The target is a bacterial protein of the nuclear transport factor 2 family. Its site combines a helix bearing an exposed glutamate with a largely hydrophobic patch of strands and loops.

Target sequence: MSTISTPAAAIQLYIDGVADGDAAALESAFHPDARMFGALGGQRVDIPIAEMIAMVSAQPANVDGTFKATVRSIEEHGDVASATVDEENFWGSVSFTDVFSLACFDGNWQIVGKIFTHTGGAPPGA

Starting nanobody (VHH): QVQLQESGGGLVQPGGSLRLSCAASGFPKKVLFMSWVRQAPGEGREWVSTISVIGLSTYYADSVEGRFTIARDNVKNTLYLLMDSLKSDDTAVYYCARSPFFFGVGWFAYWGQGTQVTVSS

The two are predicted to dock like this:
């Protein structure tokens, strides 16, 4: 059993998890009741995090070795935090900005919410 | 070899019902977000409905919401579209499609052959 001792560690586990499609890493980084919200192509997205984990485990973000994530900020407020992450070359060609909400449960930091916005690009062959 | 094969189309009167199926084969792992997309004669392709990877979330175009139901059976790798209260405007070739994410016809990576649905008054 690993302990995620900081919000930054949870965020890095997310980054590594989506890059490689590592479902176990993502399940550790996210609270099981977490959700993903956002909009893409004018359509609302609202899914339990298990659906996001299934999606990226089937098709990892770092499909061609060019995926890059940049942590723009992490703000910790006692036992809660927020973080902003910019992602480029998701599936080789898509950019997102994610806003995360995190909480500490029994000394273990987990992401409870992921809100994304599409900032550029489209998947290959789109 | 990756394939998507639609079936279940046909001729139906307005107000009628049809159930479309899409069999997925050749995918090495789970089938991703799956969608139904339709194309009426002389028109561009129009997104109809999407179901999430596990099936916990479903989404519908405004034009079909309340009338169509999307479902999937991940053991059989089969996608379904139950169409009720059909209208002449629903006449189209219906395709199933797979993508890493669920919007816009430009986001779909794989397409089936299509099945014709004709709603005649």
């Amino acid at each position: 059993m690993s302990t995620i001792s900081t919000p930054a560690a949870a965020i890095q586990l997310y980054i590594d998890g989506v890059a490689d499609g590592d479902a176990a890493a993502l399940e550790s980084a996210f609270h099981p009741d977490a959700r993903m919200f956002g909009a893409l192509g004018g359509q609302r997205v609202d899914i339990p995090i298990a659906e996001m984990i299934a999606m990226v485990s089937a098709q990892p973000a770092n499909v061609d070795g060019t995926f890059k994530a940049t942590v723009r900020s992490i703000e910790e407020h006692g036992d809660v935090a927020s973080a902003t992450v910019d992602e480029e070359n998701f599936w080789g060609s898509v950019s997102f900005t994610d806003v995360f909400s995190l909480a500490c449960f029994d000394g273990n930091w987990q992401i409870v919410g992921k809100i994304f916005t599409h900032t550029g690009g489209a998947p290959p062959g789109a | 070899q990756v394939q998507l094969q639609e079936s279940g189309g046909g001729l139906v009167q307005p107000g009628g019902s049809l159930r479309l199926s899409c069999a997925a084969s050749g995918f090495p792992k789970k089938v991703l977000f799956m969608s139904w997309v339709r194309q009426a004669p002389g028109e561009g392709r129009e997104w109809v409905s999407t179901i999430s990877v596990i099936g916990l979330s479903t989404y519908y175009a405004d034009s079909v919401e309340g009338r169509f139901t999307i479902a999937r059976d991940n053991v059989k790798n089969t996608l379904y579209l139950l169409m009720d209260s059909l209208k002449s405007d629903d006449t189209a070739v219906y395709y199933c499609a797979r993508s890493p994410f669920f919007f816009g016809v430009g986001w779909f990576a794989y397409w089936g052959q299509g099945t014709q649905v004709t709603v005649s008054s």

Numbering is sequential along each chain, without an antibody scheme, and residues belong to the nanobody unless labeled as the target's. All structures and outcomes come from a model's predictions of the interface, not from measurement.

Initially, CDR2 hydrogen-bonds to target Glu51, while aromatic side chains from CDR3 cover the hydrophobic patch. Each candidate is made from, and compared with, the best design so far, called the incumbent.

## Positions 101 and 106

Aspartate in place of Phe101 and alanine in place of Gly106, both in CDR3, give a predicted loss. The model cannot place this candidate reliably. Phe101 normally nestles among target Met36, Leu40, Met55, Trp91 and Phe116, so putting a charge there is the likely problem, although the mutations are not tested separately.

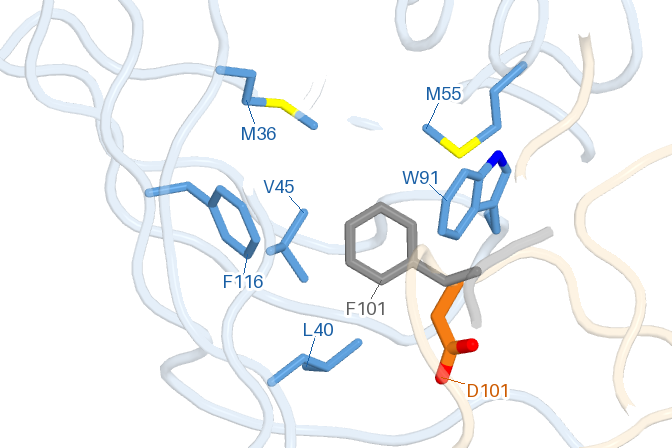
Aspartate (orange) in place of Phe101 (gray), with target residues including Met36, Trp91 and Phe116 in blue. Each close-up shows one of several predicted models, with close polar atoms joined by dashes; only those that persist from model to model count as bonds in the text.

## Positions 52, 55, 57 and 59

The calculation disfavors tyrosines in place of Ser52, Gly55 and Ser57, combined with asparagine in place of Tyr59. In the incumbent's CDR2, Ser52 and the Gly55 backbone hydrogen-bond to target Glu51, and Tyr59 to the backbone of target Asp46. No dependable pose emerges, perhaps because the added rings crowd this tight turn.

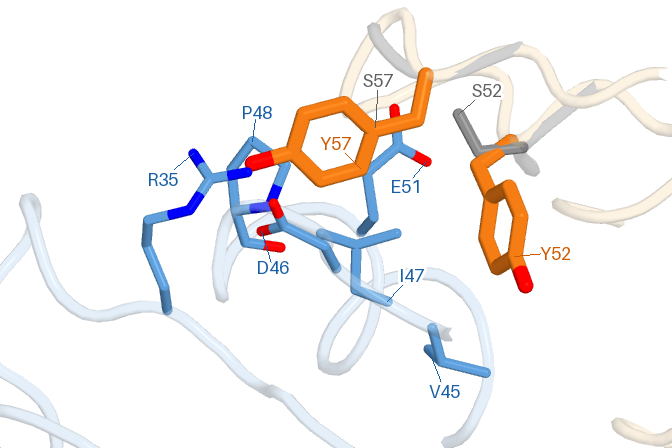
Tyrosines in place of Ser52 and Ser57, overlaid on the earlier pose near target Asp46 and Glu51.

## Positions 53 and 103

With tyrosine in place of Val53 and leucine in place of Phe103, the design ranks lower. Val53 rests against target Ala54 and Met55, and Phe103 against target Leu40, Gln43 and Val45. Tyrosine may be too bulky beside the helix, but the new arrangement is too uncertain to tell.

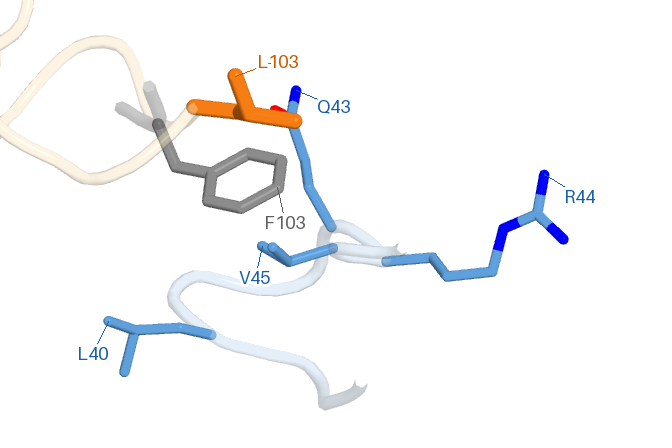
Leucine in place of Phe103, near target Leu40, Gln43 and Val45.

## Positions 32, 54, 57 and 103

Tyrosine in place of Leu32, leucine in place of Ile54, threonine in place of Ser57 and proline in place of Phe103 leave the ranking about level, so the incumbent stays. Tyr32 adds a hydrogen bond to target Gln59, Thr57 meets target Ile47, and Leu54 preserves the helix contacts. Pro103 gives up most of phenylalanine's packing, which may offset the additions.

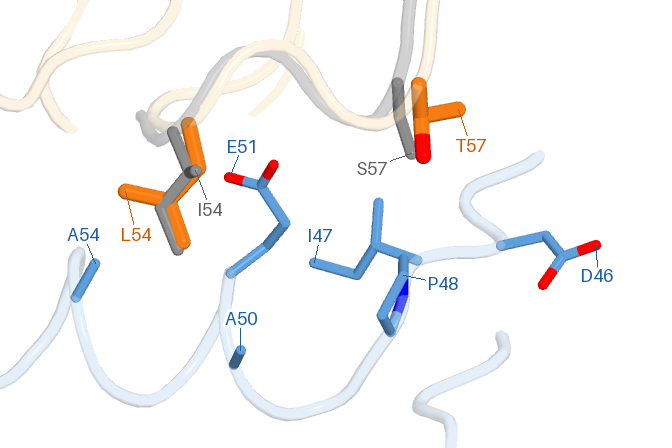
Leucine in place of Ile54 and threonine in place of Ser57, near target Ile47, Glu51 and Ala54.

## Position 31

Glycine in place of Val31 brings a predicted gain and is carried forward. Valine has no lasting contact, and glycine only brushes target Ala58, so contacts do not explain the result. Glycine's backbone freedom may help CDR1 settle.

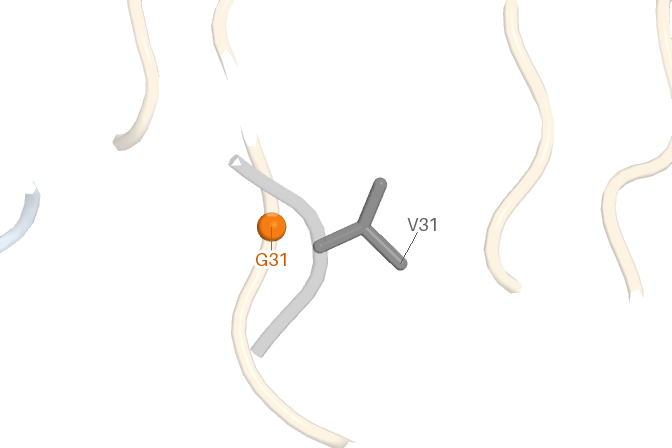
Glycine in place of Val31, with no target residue close enough to draw.

## Positions 54 and 56

A candidate with tyrosine in place of Ile54 and histidine in place of Leu56 is predicted to bind worse. His56 adds a hydrogen bond to target Glu51, while Tyr54 loses contact with target Ala50. Aliphatic side chains may fit this helix better, and an extra hydrogen bond does not guarantee improvement.

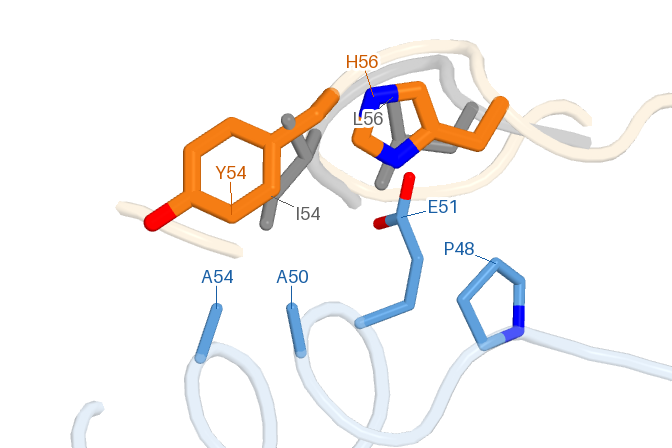
Tyrosine in place of Ile54 and histidine in place of Leu56, near target Pro48, Ala50 and Glu51.

## Positions 32 and 106

Tyrosine in place of Leu32, paired with glutamate in place of Gly106, is favored and becomes the incumbent. Tyr32 lies against target Gln59 as leucine did, and position 106 still only grazes target Ala126. The benefit may be indirect: the Gly31 backbone now hydrogen-bonds to target Gln59, and Trp107 reaches target Ala126.

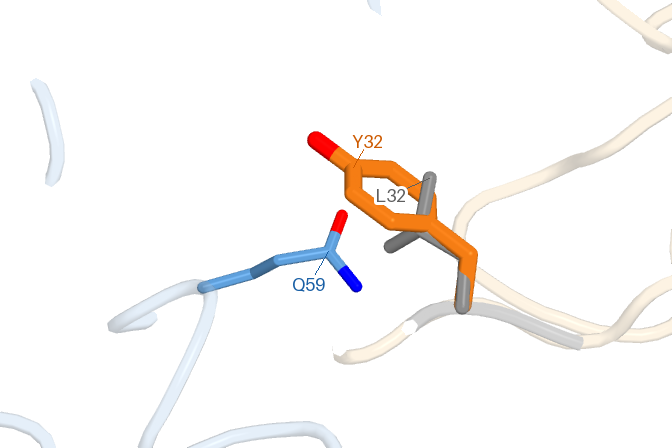
Tyrosine in place of Leu32, beside target Gln59.

## Position 56

Arginine in place of Leu56 ranks lower. Packing against target Pro48 and Glu51 persists, as does the backbone hydrogen bond, so the contacts offer no clear cause. Although a positive charge looks attractive beside glutamate, no salt bridge appears.

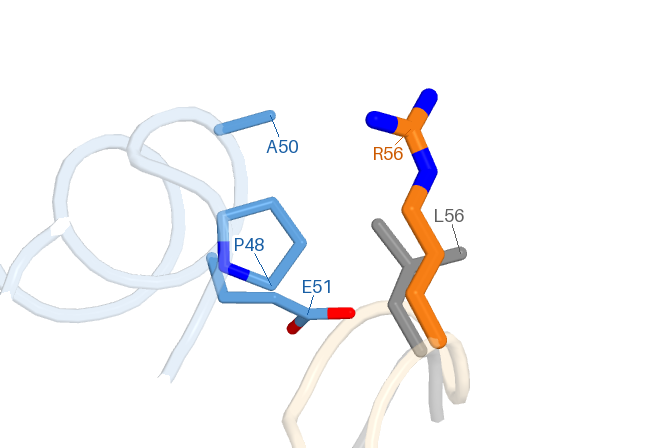
Arginine in place of Leu56, near target Pro48 and Glu51.

## Positions 54, 102 and 103

Asparagine in place of Ile54, serine in place of Phe102 and leucine in place of Phe103 produce a large predicted loss, with no trustworthy pose. In the incumbent, Ile54 covers the helix, Phe102 meets target Gln43 and Val45, and Phe103 meets target Leu40 and Pro123. Stripping hydrophobic surface from both loops at once probably costs too much.

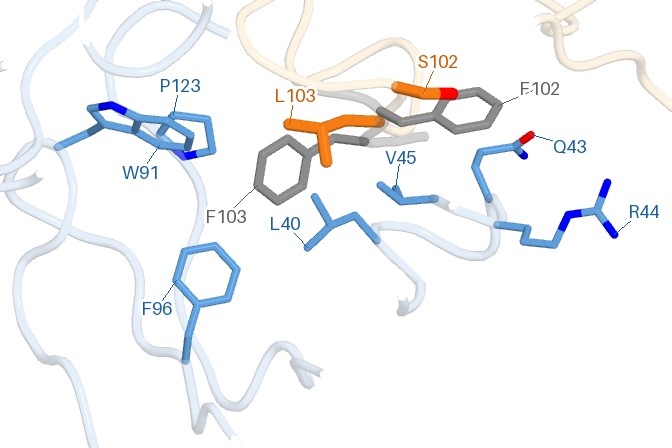
Serine in place of Phe102 and leucine in place of Phe103, near target Leu40, Val45 and Pro123.

## Position 104

Isoleucine in place of Gly104 makes little predicted difference and is not kept. It creates a contact with target Leu40, and neighboring residues find new partners. However, Phe103 leaves target Leu40 and Pro123, and Phe101 leaves target Val45, so CDR3 seems merely to trade contacts.

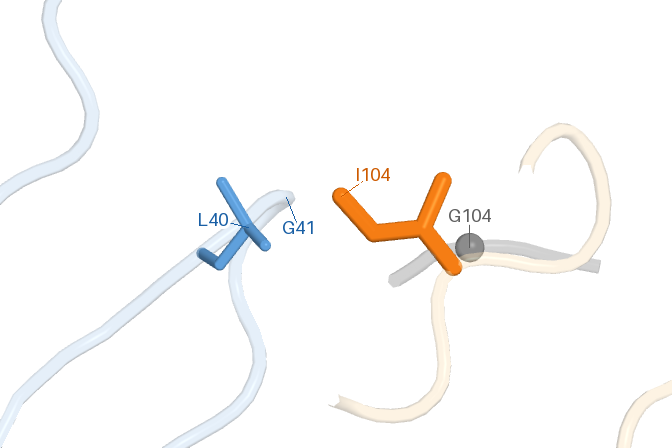
Isoleucine in place of Gly104, near target Leu40 and Gly41.

## Positions 53 and 54

With proline in place of Val53 and leucine in place of Ile54, the nanobody is predicted to bind better, and both mutations stay. Leu54 retains isoleucine's contacts, while Pro53, lacking an amide hydrogen, loses the backbone bond to target Glu51 and only skims the helix. Proline may compensate by stiffening the turn. Elsewhere, Ala109 gains contact with target Gly125.

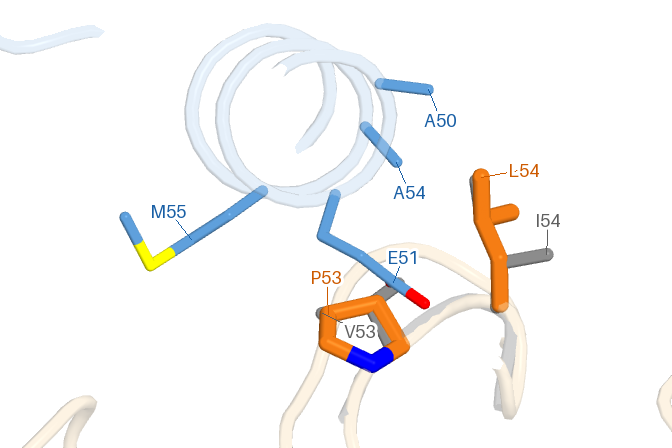
Proline in place of Val53 and leucine in place of Ile54, near target Glu51, Ala54 and Met55.

## Positions 53 and 100

Arginine in place of Pro53, together with leucine in place of Pro100, is strongly disfavored. Pro53 borders the helix and Pro100 leans on target Pro123, but their replacements cannot be located with confidence. Added bulk and lost loop rigidity are both plausible causes.

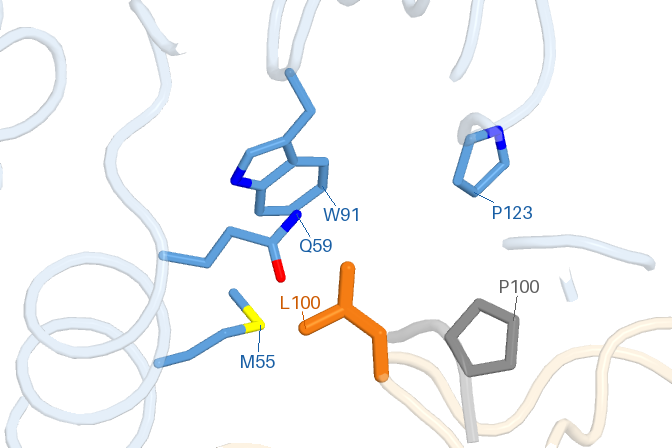
Leucine in place of Pro100, near target Gln59, Trp91 and Pro123.

## Position 102

Glycine in place of Phe102 yields a predicted loss. The ring's packing against target Leu40 dwindles to a faint touch, and Phe103 leaves target His118 and Pro123. New contacts elsewhere, including Trp107 with target Leu40, apparently fail to compensate in this version of the loop.

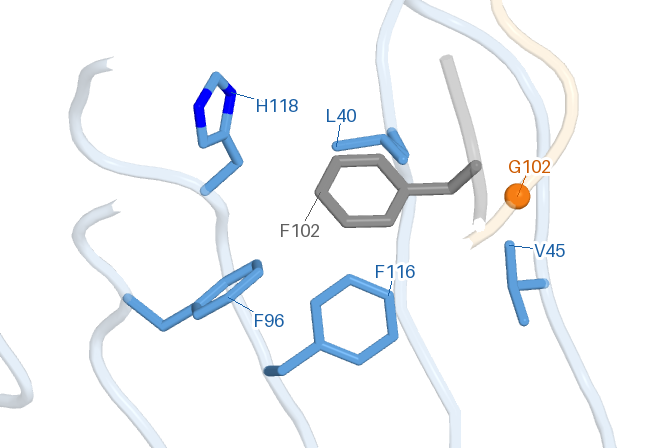
Glycine in place of Phe102, near target Leu40, Val45 and His118.

## Positions 31, 54 and 102

Lysine in place of Gly31, isoleucine in place of Leu54 and glutamate in place of Phe102 rank far lower. Lys31 loses the backbone hydrogen bond to target Gln59, and Glu102 brings a charge near target Leu40 while scarcely touching it. Either seems a likelier cause than Ile54, which keeps leucine's contacts.

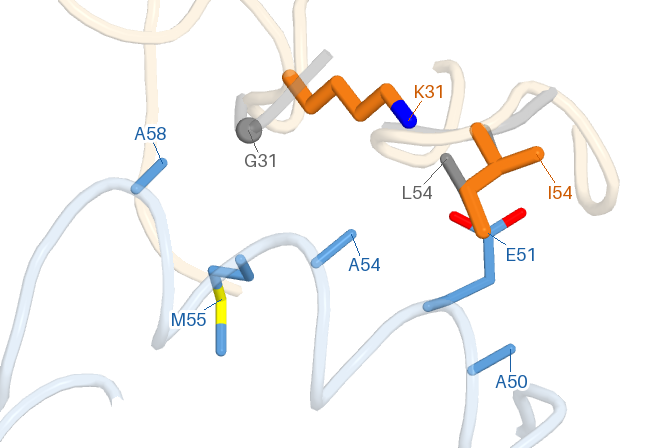
Isoleucine in place of Leu54 and lysine in place of Gly31, near target Glu51, Ala54 and Ala58.

## Positions 52 and 54

Tyrosine in place of Ser52 and tryptophan in place of Leu54 are predicted to make binding much worse. The model finds no convincing placement. Ser52 hydrogen-bonds to target Glu51 and Leu54 fits against target Ala50 and Ala54, a close approach that probably leaves little room for large rings.

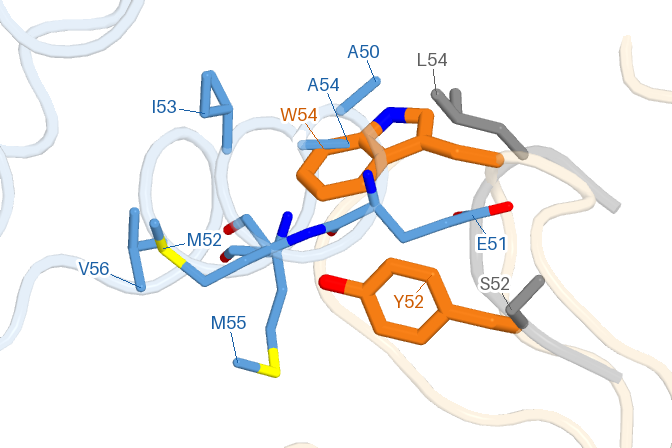
Tyrosine in place of Ser52 and tryptophan in place of Leu54, overlaid on the earlier pose near target Glu51 and Ala54.

## Positions 29, 52, 103 and 109

Phenylalanine in place of Lys29, threonine in place of Ser52, proline in place of Phe103 and aspartate in place of Ala109 rank higher, making a new incumbent. Thr52 preserves the hydrogen bond to target Glu51, and position 29 still has no stable contact. Pro103 surrenders packing on target Val94, His118 and Pro123, and Asp109 loosens from target Gly125.

The advantage may come from a CDR3 rearrangement: Trp107 gains target Leu40 and His118, and the Pro100 backbone bonds to target Gln59. No single mutation can take the credit.

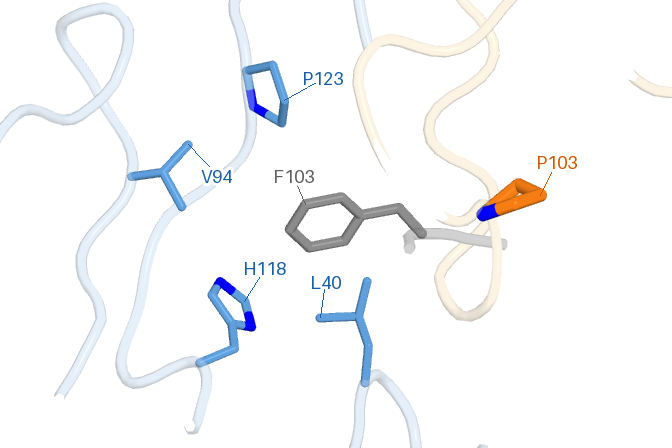
Proline in place of Phe103, near target Val94, His118 and Pro123.

## Positions 33, 102 and 104

Tryptophan in place of Phe33, glycine in place of Phe102 and isoleucine in place of Gly104 deliver a predicted gain and are kept. Trp33 in CDR1 retains target Met55 and extends to target Val45 and Ile47. Gly102 relinquishes target Gln43 and Val45, while Ile104 settles against target Leu40 and Gly41.

On their own in earlier incumbents, Gly102 is disfavored and Ile104 is neutral. Here, the larger side chains may take over surface that Phe102 vacates.

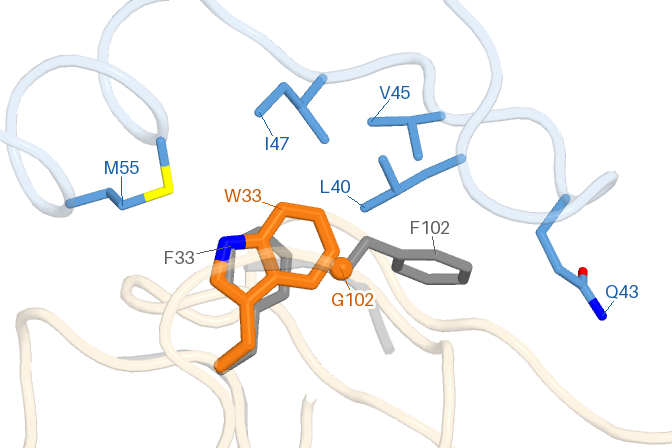
Tryptophan in place of Phe33 and glycine in place of Phe102, near target Leu40, Val45, Ile47 and Met55.

## What the predictions favor

This last candidate is the best overall, ranking far above the start with a confidently predicted interface.

Final sequence: QVQLQESGGGLVQPGGSLRLSCAASGFPFKGYWMSWVRQAPGEGREWVSTITPLGLSTYYADSVEGRFTIARDNVKNTLYLLMDSLKSDDTAVYYCARSPFGPIVEWFDYWGQGTQVTVSS

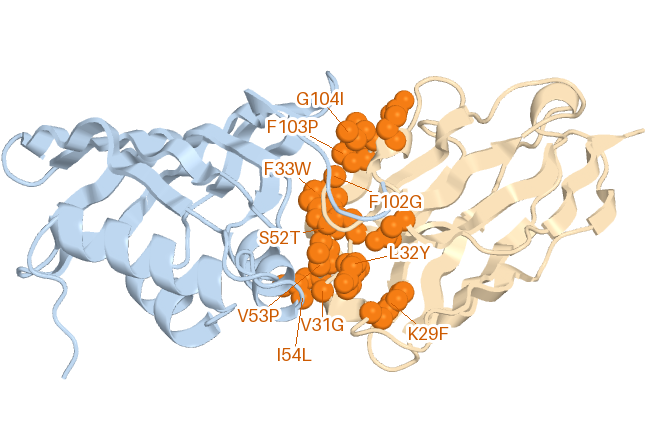
The final complex, with the target pale blue, the nanobody pale orange and mutated side chains as orange spheres.

At the helix, the predictions favor a compact CDR2 around target Glu51: serine or threonine at 52, backbone hydrogen bonds from 54 through 56, and aliphatic side chains at 54 and 56. Nearby, Tyr59 bonds to the backbone of target Asp46. In CDR1, flexible Gly31 and aromatic Tyr32 engage target Gln59.

On the hydrophobic patch, they favor aromatic side chains at 33, 101 and 107, supported by Pro100 and Ile104. The rings at 102 and 103 appear dispensable when other residues cover that surface.

The calculations argue against bulky rings in the CDR2 turn, arginine at 56, and acidic residues at 101 or 102. Of these, only arginine at 56 is tested alone, so the other cautions are inferences from combined mutations.